# Mutating a nanobody against a putative pterin-4-alpha-carbinolamine dehydratase

The target is a putative bacterial pterin-4-alpha-carbinolamine dehydratase.

Target sequence: MAALSKAEIQEKLKSLPEWSLAGNEIHRKFTLKSFMPAIAFVNKIAEAAEQANHHPDITINYNQVSINLSTHSEGGITQKDFQLAETLDKIYSAGS

Starting nanobody, numbered sequentially: QVQLQESGGGLVQPGGSLRLSCAASGYLDDNTVLNWVRQAPGEGREWVSGILLFLDLPYYADSVKGRFTIARDNVKNTLYLLMDSLKSDDTAVYYCARRRIIGGKIGPYDYWGQGTQVTVSS

In silico complex, binder last:
Amino acid sequence: MAALSKAEIQEKLKSLPEWSLAGNEIHRKFTLKSFMPAIAFVNKIAEAAEQANHHPDITINYNQVSINLSTHSEGGITQKDFQLAETLDKIYSAGS
Amino acid sequence: QVQLQESGGGLVQPGGSLRLSCAASGYLDDNTVLNWVRQAPGEGREWVSGILLFLDLPYYADSVKGRFTIARDNVKNTLYLLMDSLKSDDTAVYYCARRRIIGGKIGPYDYWGQGTQVTVSS
């Protein structure tokens, strides 16, 4: 799986409107009701990441969970990053 | 088309347990969330629990966490709600209902079962 071109990244981001390009990563911040729901969300993300064998950078600031995705072995953003982003959106939406 | 049919309701004493079943027919894809929703007399509908089929991920309302367990049998295409430590305010009609994730957003309930009555005697 090869790193995507900037044009390819921008096309894929059209279907993921809550995600943005930040340097050589795609990024989204998720807001939960409070701290314990944010931790529960992170645990669900962890399960998905393990199943995909692809792991995001996760930052937790109280009720906010910031996710950055890239594929270090490819030196950029790949289809794996977009596949996991889509999965994380589904996990968040199912809880809403 | 999808059809949902609940069963397993009944009368139970406080502290007791029940297991509800929801038999599903028709196609359920990976974007499906199957839910239990309850309605007590004179009240609006209250979401109780749901499961995202893609990952078998359970979700619970705060009012039932630690007491209720949602589960699914993929072979029988059946959703379960195991209810423990039942309280009088759990008395309600319990519905099985489907939502789908469409374009990354949770959609409306599009299929409902007929409901099954759970009564917790005081």
């Amino acid at each position: 799986m090869a790193a995507l071109s900037k044009a390819e990244i921008q096309e894929k981001l059209k279907s993921l409107p809550e995600w943005s390009l930040a340097g050589n990563e795609i990024h989204r911040k998720f807001t939960l009701k409070s701290f314990m729901p944010a931790i529960a969300f992170v645990n669900k993300i962890a399960e998905a990441a393990e199943q995909a064998n692809h792991h995001p950078d996760i930052t937790i600031n109280y009720n906010q969970v910031s996710i950055n995705l890239s594929t270090h072995s490819e030196g950029g953003i790949t289809q794996k990053d977009f596949q996991l982003a889509e999965t994380l959106d589904k996990i968040y939406s199912a809880g809403s | 088309q999808v059809q949902l049919q609940e069963s397993g309701g009944g009368l139970v004493q406080p502290g007791g347990s029940l297991r509800l079943s929801c038999a599903a027919s028709g196609y359920l894809d990976d974007n499906t969330v199957l839910n239990w929703v309850r309605q007590a007399p004179g009240e609006g509908r209250e979401w109780v629990s749901g499961i995202l089929l893609f990952l078998d991920l359970p979700y619970y309302a705060d009012s039932v966490k630690g007491r209720f367990t949602i589960a699914r049998d993929n072979v029988k295409n059946t959703l379960y709600l195991l209810m423990d430590s039942l309280k009088s305010d759990d008395t309600a009609v319990y519905y099985c209902a489907r939502r789908r994730i469409i374009g990354g957003k949770i959609g409306p309930y599009d299929y409902w079962g007929q409901g099954t009555q759970v009564t917790v005697s005081s």

All structures and binding effects here are computed rather than measured, so they may be mistaken.

## 1. N31T, Y59I and G104Y

Against the starting nanobody, our first working design, the N31T/Y59I/G104Y variant ranks far lower for predicted binding. Originally, the three positions hydrogen-bond to target K90, the I91 backbone and S93, respectively. The variant has no reliable pose, so the damage can't be traced to one mutation.

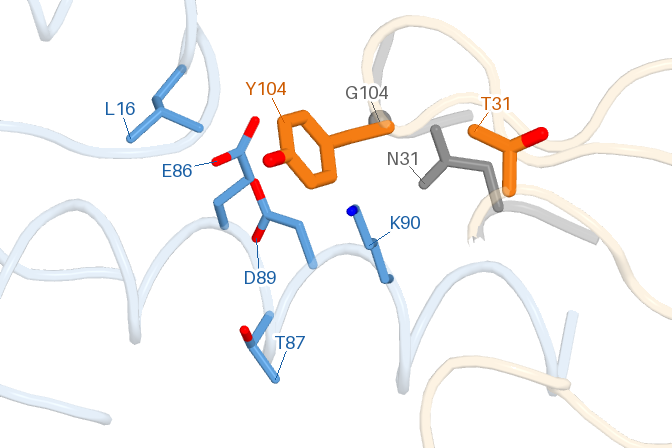
G104Y and N31T overlaid on the earlier pose near target E86, D89 and K90, with old side chains gray, new ones orange and target residues blue. In every panel, a dashed line is a polar contact in that particular model; the text counts only contacts that most of the models share.

## 2. N31Q and Y59W

The N31Q/Y59W variant is judged about equivalent in predicted binding and isn't kept. Binder Q31 only grazes target K90, losing the hydrogen bond, and W59 retains just the tyrosine's contact with target K44. A new salt bridge from binder D30 to target K90 may compensate.

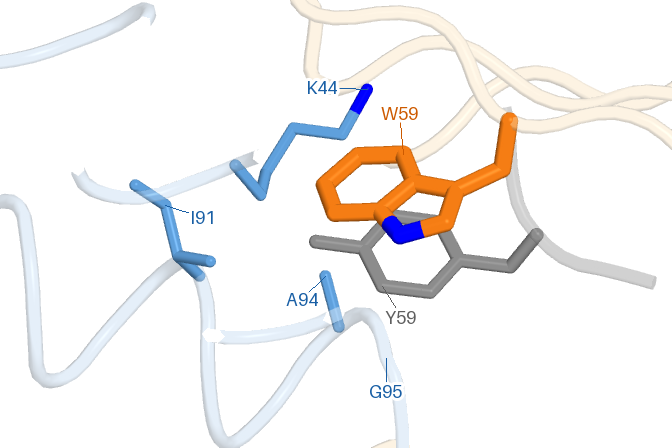
Y59W beside target K44, I91, A94 and G95.

## 3. L52Y and Y59W

Here L52Y accompanies Y59W, and predicted binding is diminished. Binder Y52 adds target K90 to the leucine's contacts with I91 and A94. Binder W59 packs broadly but lacks the hydrogen bond to the target I91 backbone. Design 2 tolerates losing that bond, so these contacts don't fully explain the drop.

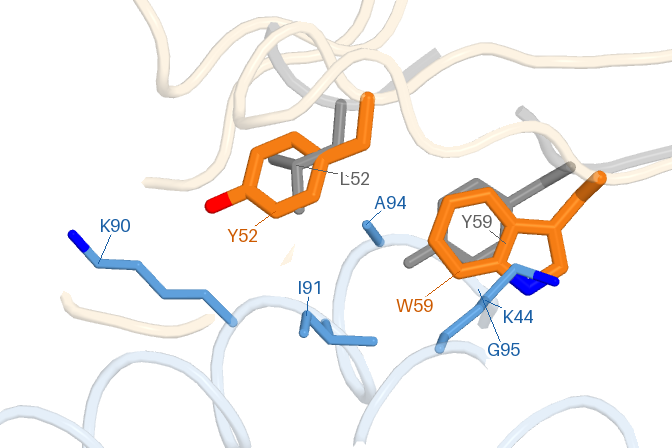
Y59W and L52Y with target K44, K90, I91 and A94.

## 4. L55Q, L57K and I101D

With L55Q, L57K and I101D in place, the binder is predicted to fall far behind the working design. Both leucines originally cover target I91, while binder I101 rests against target K90. No dependable pose emerges, but polar groups plausibly suit this nonpolar packing poorly, and binder K57 could repel target K44.

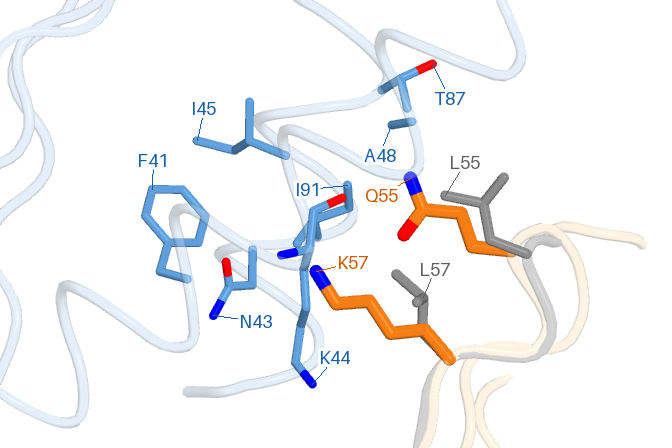
L55Q and L57K overlaid on the earlier pose near target K44, A48 and I91.

## 5. V33L and Y59V

For V33L with Y59V, the prediction is greatly weakened binding. Both original residues touch target A94. The variant's placement is uncertain, though valine has neither the tyrosine's reach nor a hydroxyl to offer the target backbone.

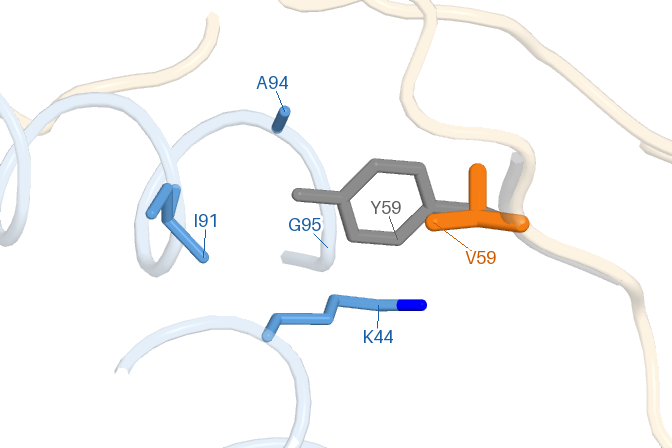
Y59V overlaid on the earlier pose beside target K44, I91, A94 and G95.

## 6. V33N, Y59R and R99K

Evaluated together, V33N, Y59R and R99K badly hurt predicted binding. Binder R99 originally just brushes target S96, whereas V33 and Y59 sit against target A94. An arginine near target K44 could be repelled, but without a trustworthy pose that remains a guess.

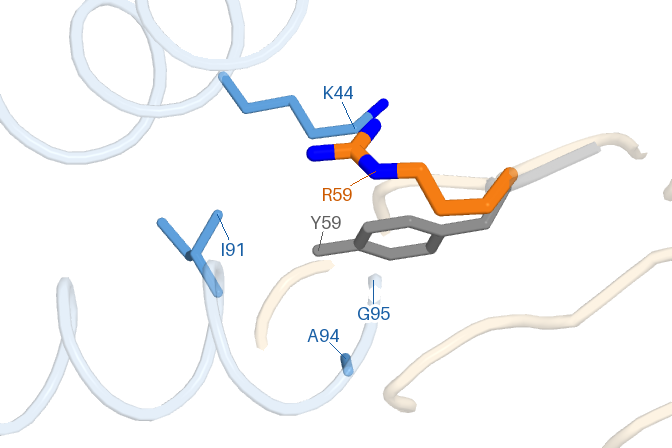
Y59R overlaid on the earlier pose near target K44, I91 and A94.

## 7. I101T, G104L and K105E

Compared with the working design, I101T/G104L/K105E ranks far lower for computed binding. This stretch of the binder's CDR3 loop originally meets target K90 through I101 and bonds to target S93 through the G104 backbone. The variant can't be placed confidently; replacing flexible glycine with bulky leucine may distort the loop.

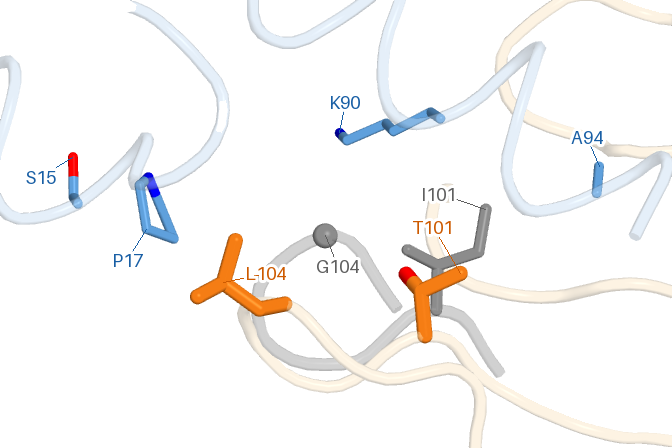
G104L and I101T overlaid on the earlier pose near target P17, K90 and A94.

## 8. L52M, L57Y and P58E

Predicted binding for L52M/L57Y/P58E is judged about the same, so the working design stands. Binder Y57 keeps the leucine's contacts, adds target E47 and hydrogen-bonds to the target backbone at K44 and A48. Binder E58 preserves the proline's backbone bond to target K44. However, binder M52 and L55 both lose target I91, perhaps cancelling the gains.

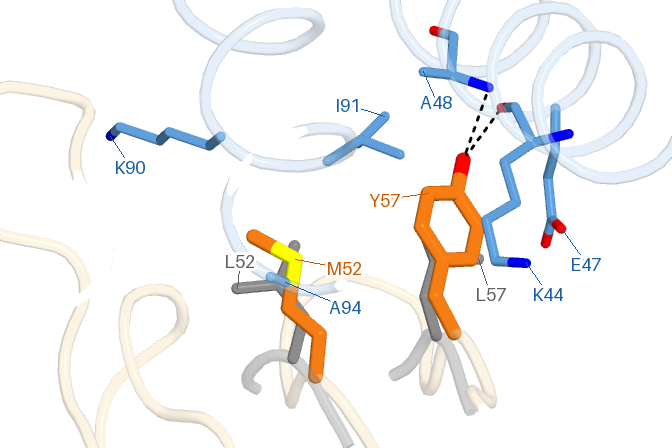
L57Y and L52M with target K44, E47, A48, K90 and I91.

## 9. I106Q

Next is I106Q, which leaves predicted binding essentially unaffected and isn't adopted. The isoleucine lies against target S93, while glutamine touches both S93 and A94 and hydrogen-bonds to their backbones. Those bonds may only repay the cost of stripping water from the amide.

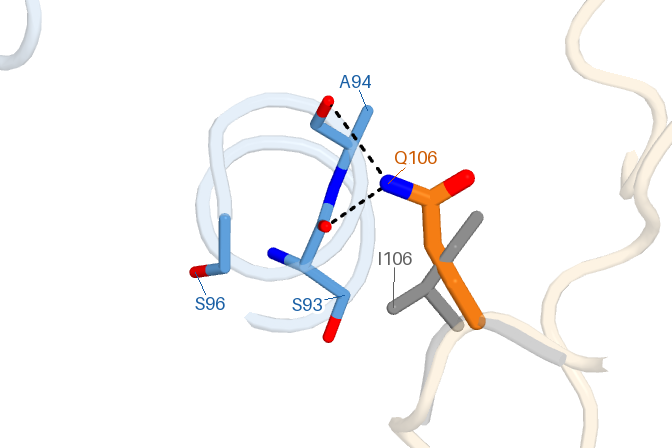
I106Q beside target S93, A94 and S96.

## 10. T32S and F54Q

With T32S and F54Q, the binder is expected to outbind the working design, and both mutations carry forward. Where binder F54 simply leans on target T87, Q54 hydrogen-bonds to T87 and K90, whose hydroxyl and amine suit an amide. Binder position 32 has no lasting target contact either way, making F54Q the likelier contributor, though it isn't isolated. Meanwhile, binder L55 loses touch with target I91.

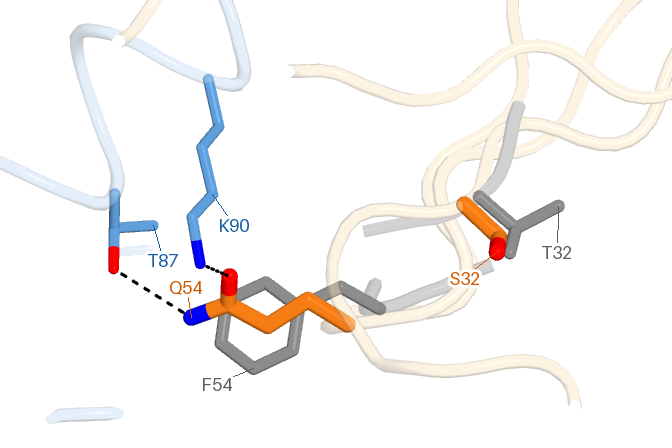
F54Q and T32S with target T87 and K90.

## 11. L55I

The call for L55I is improved predicted binding, and it joins the working design. Isoleucine keeps the leucine's packing against target A48 and Q51, recovers I91 and adds a hydrogen bond from its own backbone to Q51. The two side chains are isomers, so the benefit probably comes from shape, with branching nearer the backbone fitting this helical surface better.

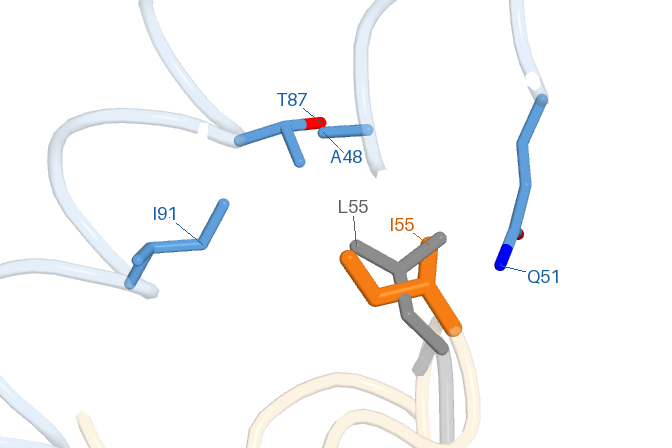
L55I among target A48, Q51, T87 and I91.

## 12. N31E and L57I

Tested as a pair, N31E and L57I severely hurt modelled binding. Binder E31 replaces a hydrogen bond to target K90 with a salt bridge, but also sits near the negatively charged target E86. Binder I57 keeps target K44 while losing E47 and I91, and neighboring binder P58 loses its backbone bond to K44. Repulsion, poorer packing or both could be responsible.

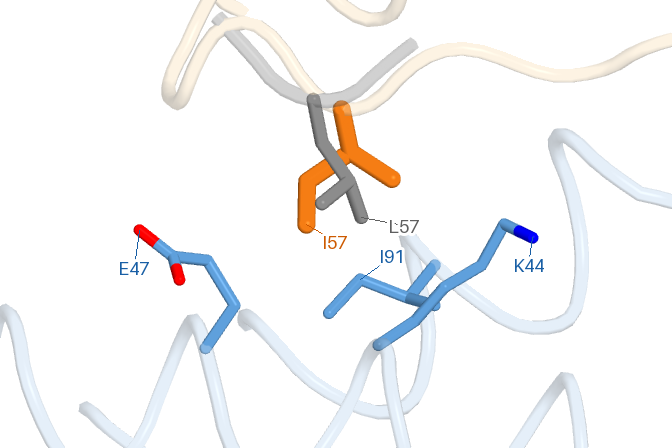
L57I beside target K44, E47 and I91.

## 13. R100K, I101Y and G104A

Benchmarked against the working design, R100K/I101Y/G104A ranks higher for predicted binding, and all three are kept. Binder Y101 gives up the isoleucine's contact with target S93, but still lies along K90 and now hydrogen-bonds to its backbone. Binder A104 loses the glycine's bond to target S93, while binder I106 gains one through its backbone. Binder position 100 stays out of steady contact. This design alone can't apportion the credit.

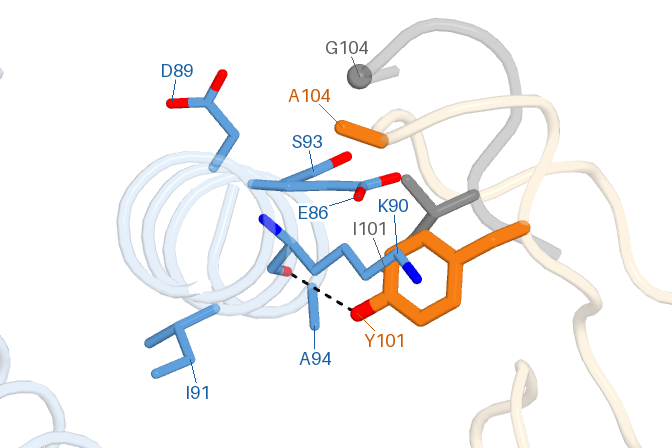
I101Y and G104A with target E86, D89, K90 and S93.

## 14. L57W, Y59F and K105T

The L57W/Y59F/K105T variant is judged far worse in predicted binding. Phenylalanine lacks the hydroxyl that presumably bonds to the target I91 backbone, and tryptophan may crowd the leucine's spot among target K44, E47 and I91. Binder K105 originally only skims target S93. No convincing pose is available to check these ideas.

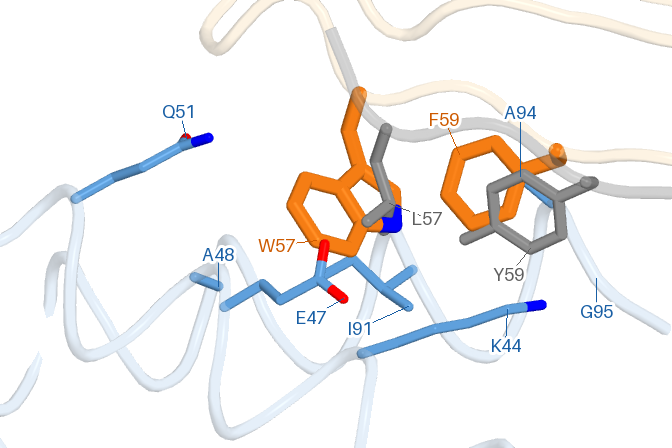
Y59F and L57W overlaid on the earlier pose near target K44, E47, I91 and A94.

## 15. L52V and L57A

Here L52V and L57A are examined, and expected binding is sharply diminished. Both leucines contact target I91 in the working design, with binder L52 also reaching target K90. The variant's pose is unresolved, but shorter side chains would probably leave this patch poorly covered.

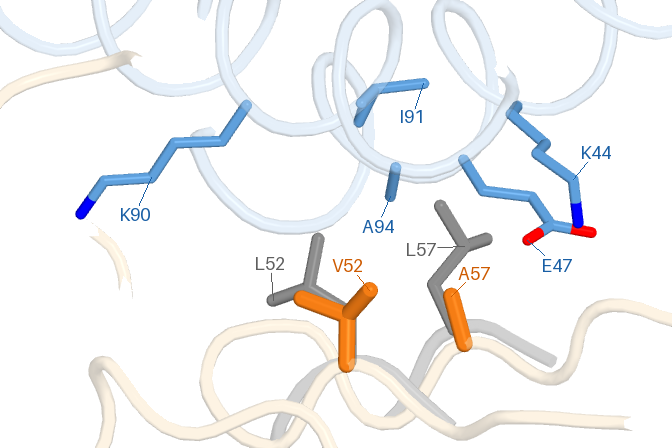
L57A and L52V overlaid on the earlier pose near target K44, E47, K90 and I91.

## 16. Y101I

With Y101I restoring the original residue, the binder is predicted to underperform the working design, so tyrosine stays. Isoleucine still touches target K90, but its side chain can't hydrogen-bond to the backbone. Binder Y59 and I106 also lose packing against target I91 and A94, respectively. This single reversion supports a contribution from the tyrosine in design 13.

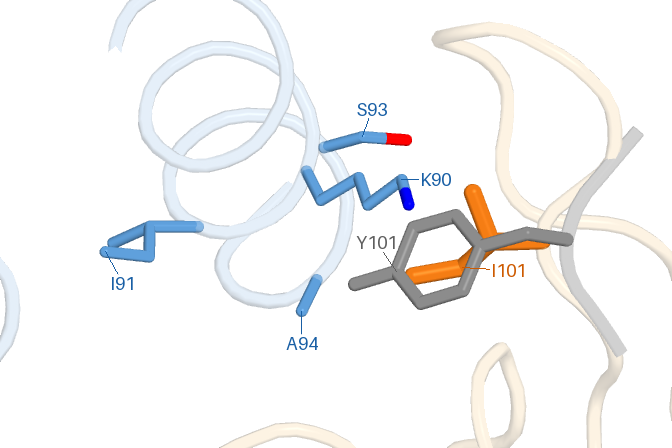
Y101I beside target K90, I91, S93 and A94.

## What this target wants

The best is design 13, carrying T32S, F54Q, L55I, R100K, I101Y and G104A. Its predicted binding is far better than the starting nanobody's, and its interface is confidently modelled.

Final sequence: QVQLQESGGGLVQPGGSLRLSCAASGYLDDNSVLNWVRQAPGEGREWVSGILLQIDLPYYADSVKGRFTIARDNVKNTLYLLMDSLKSDDTAVYYCARRKYIGAKIGPYDYWGQGTQVTVSS

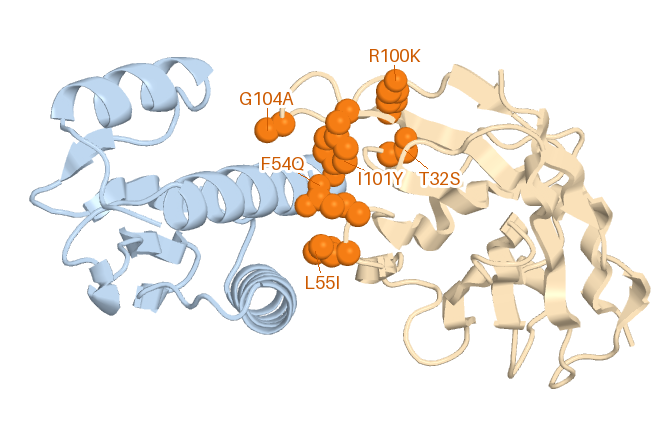
The final complex, with the target pale blue, the binder pale orange and side chains that differ from the start as orange spheres.

The predictions favor a hydrophobic cluster of binder L52, I55, L57 and Y59 around target I91. Beside it, they favor neutral hydrogen-bonding side chains: binder N31, Q54 and Y101 all engage target K90, and Q54 also reaches T87. The backbones of binder P58 and I106 bond to target K44 and S93, and those positions appear more tolerant of substitution. Isoleucine at 55 and tyrosine at 101 have the firmest support, since each is tested by a single mutation.

The predictions argue against shrinking or charging the cluster, or putting an acid near target E86, although these warnings come from combined mutations. Binder positions 57 and 59 look especially sensitive: only tyrosine at 57 and tryptophan at 59 appear as replacements in designs that hold level. Extra hydrogen bonds or salt bridges don't guarantee better predicted binding, particularly when packing against target I91 is lost.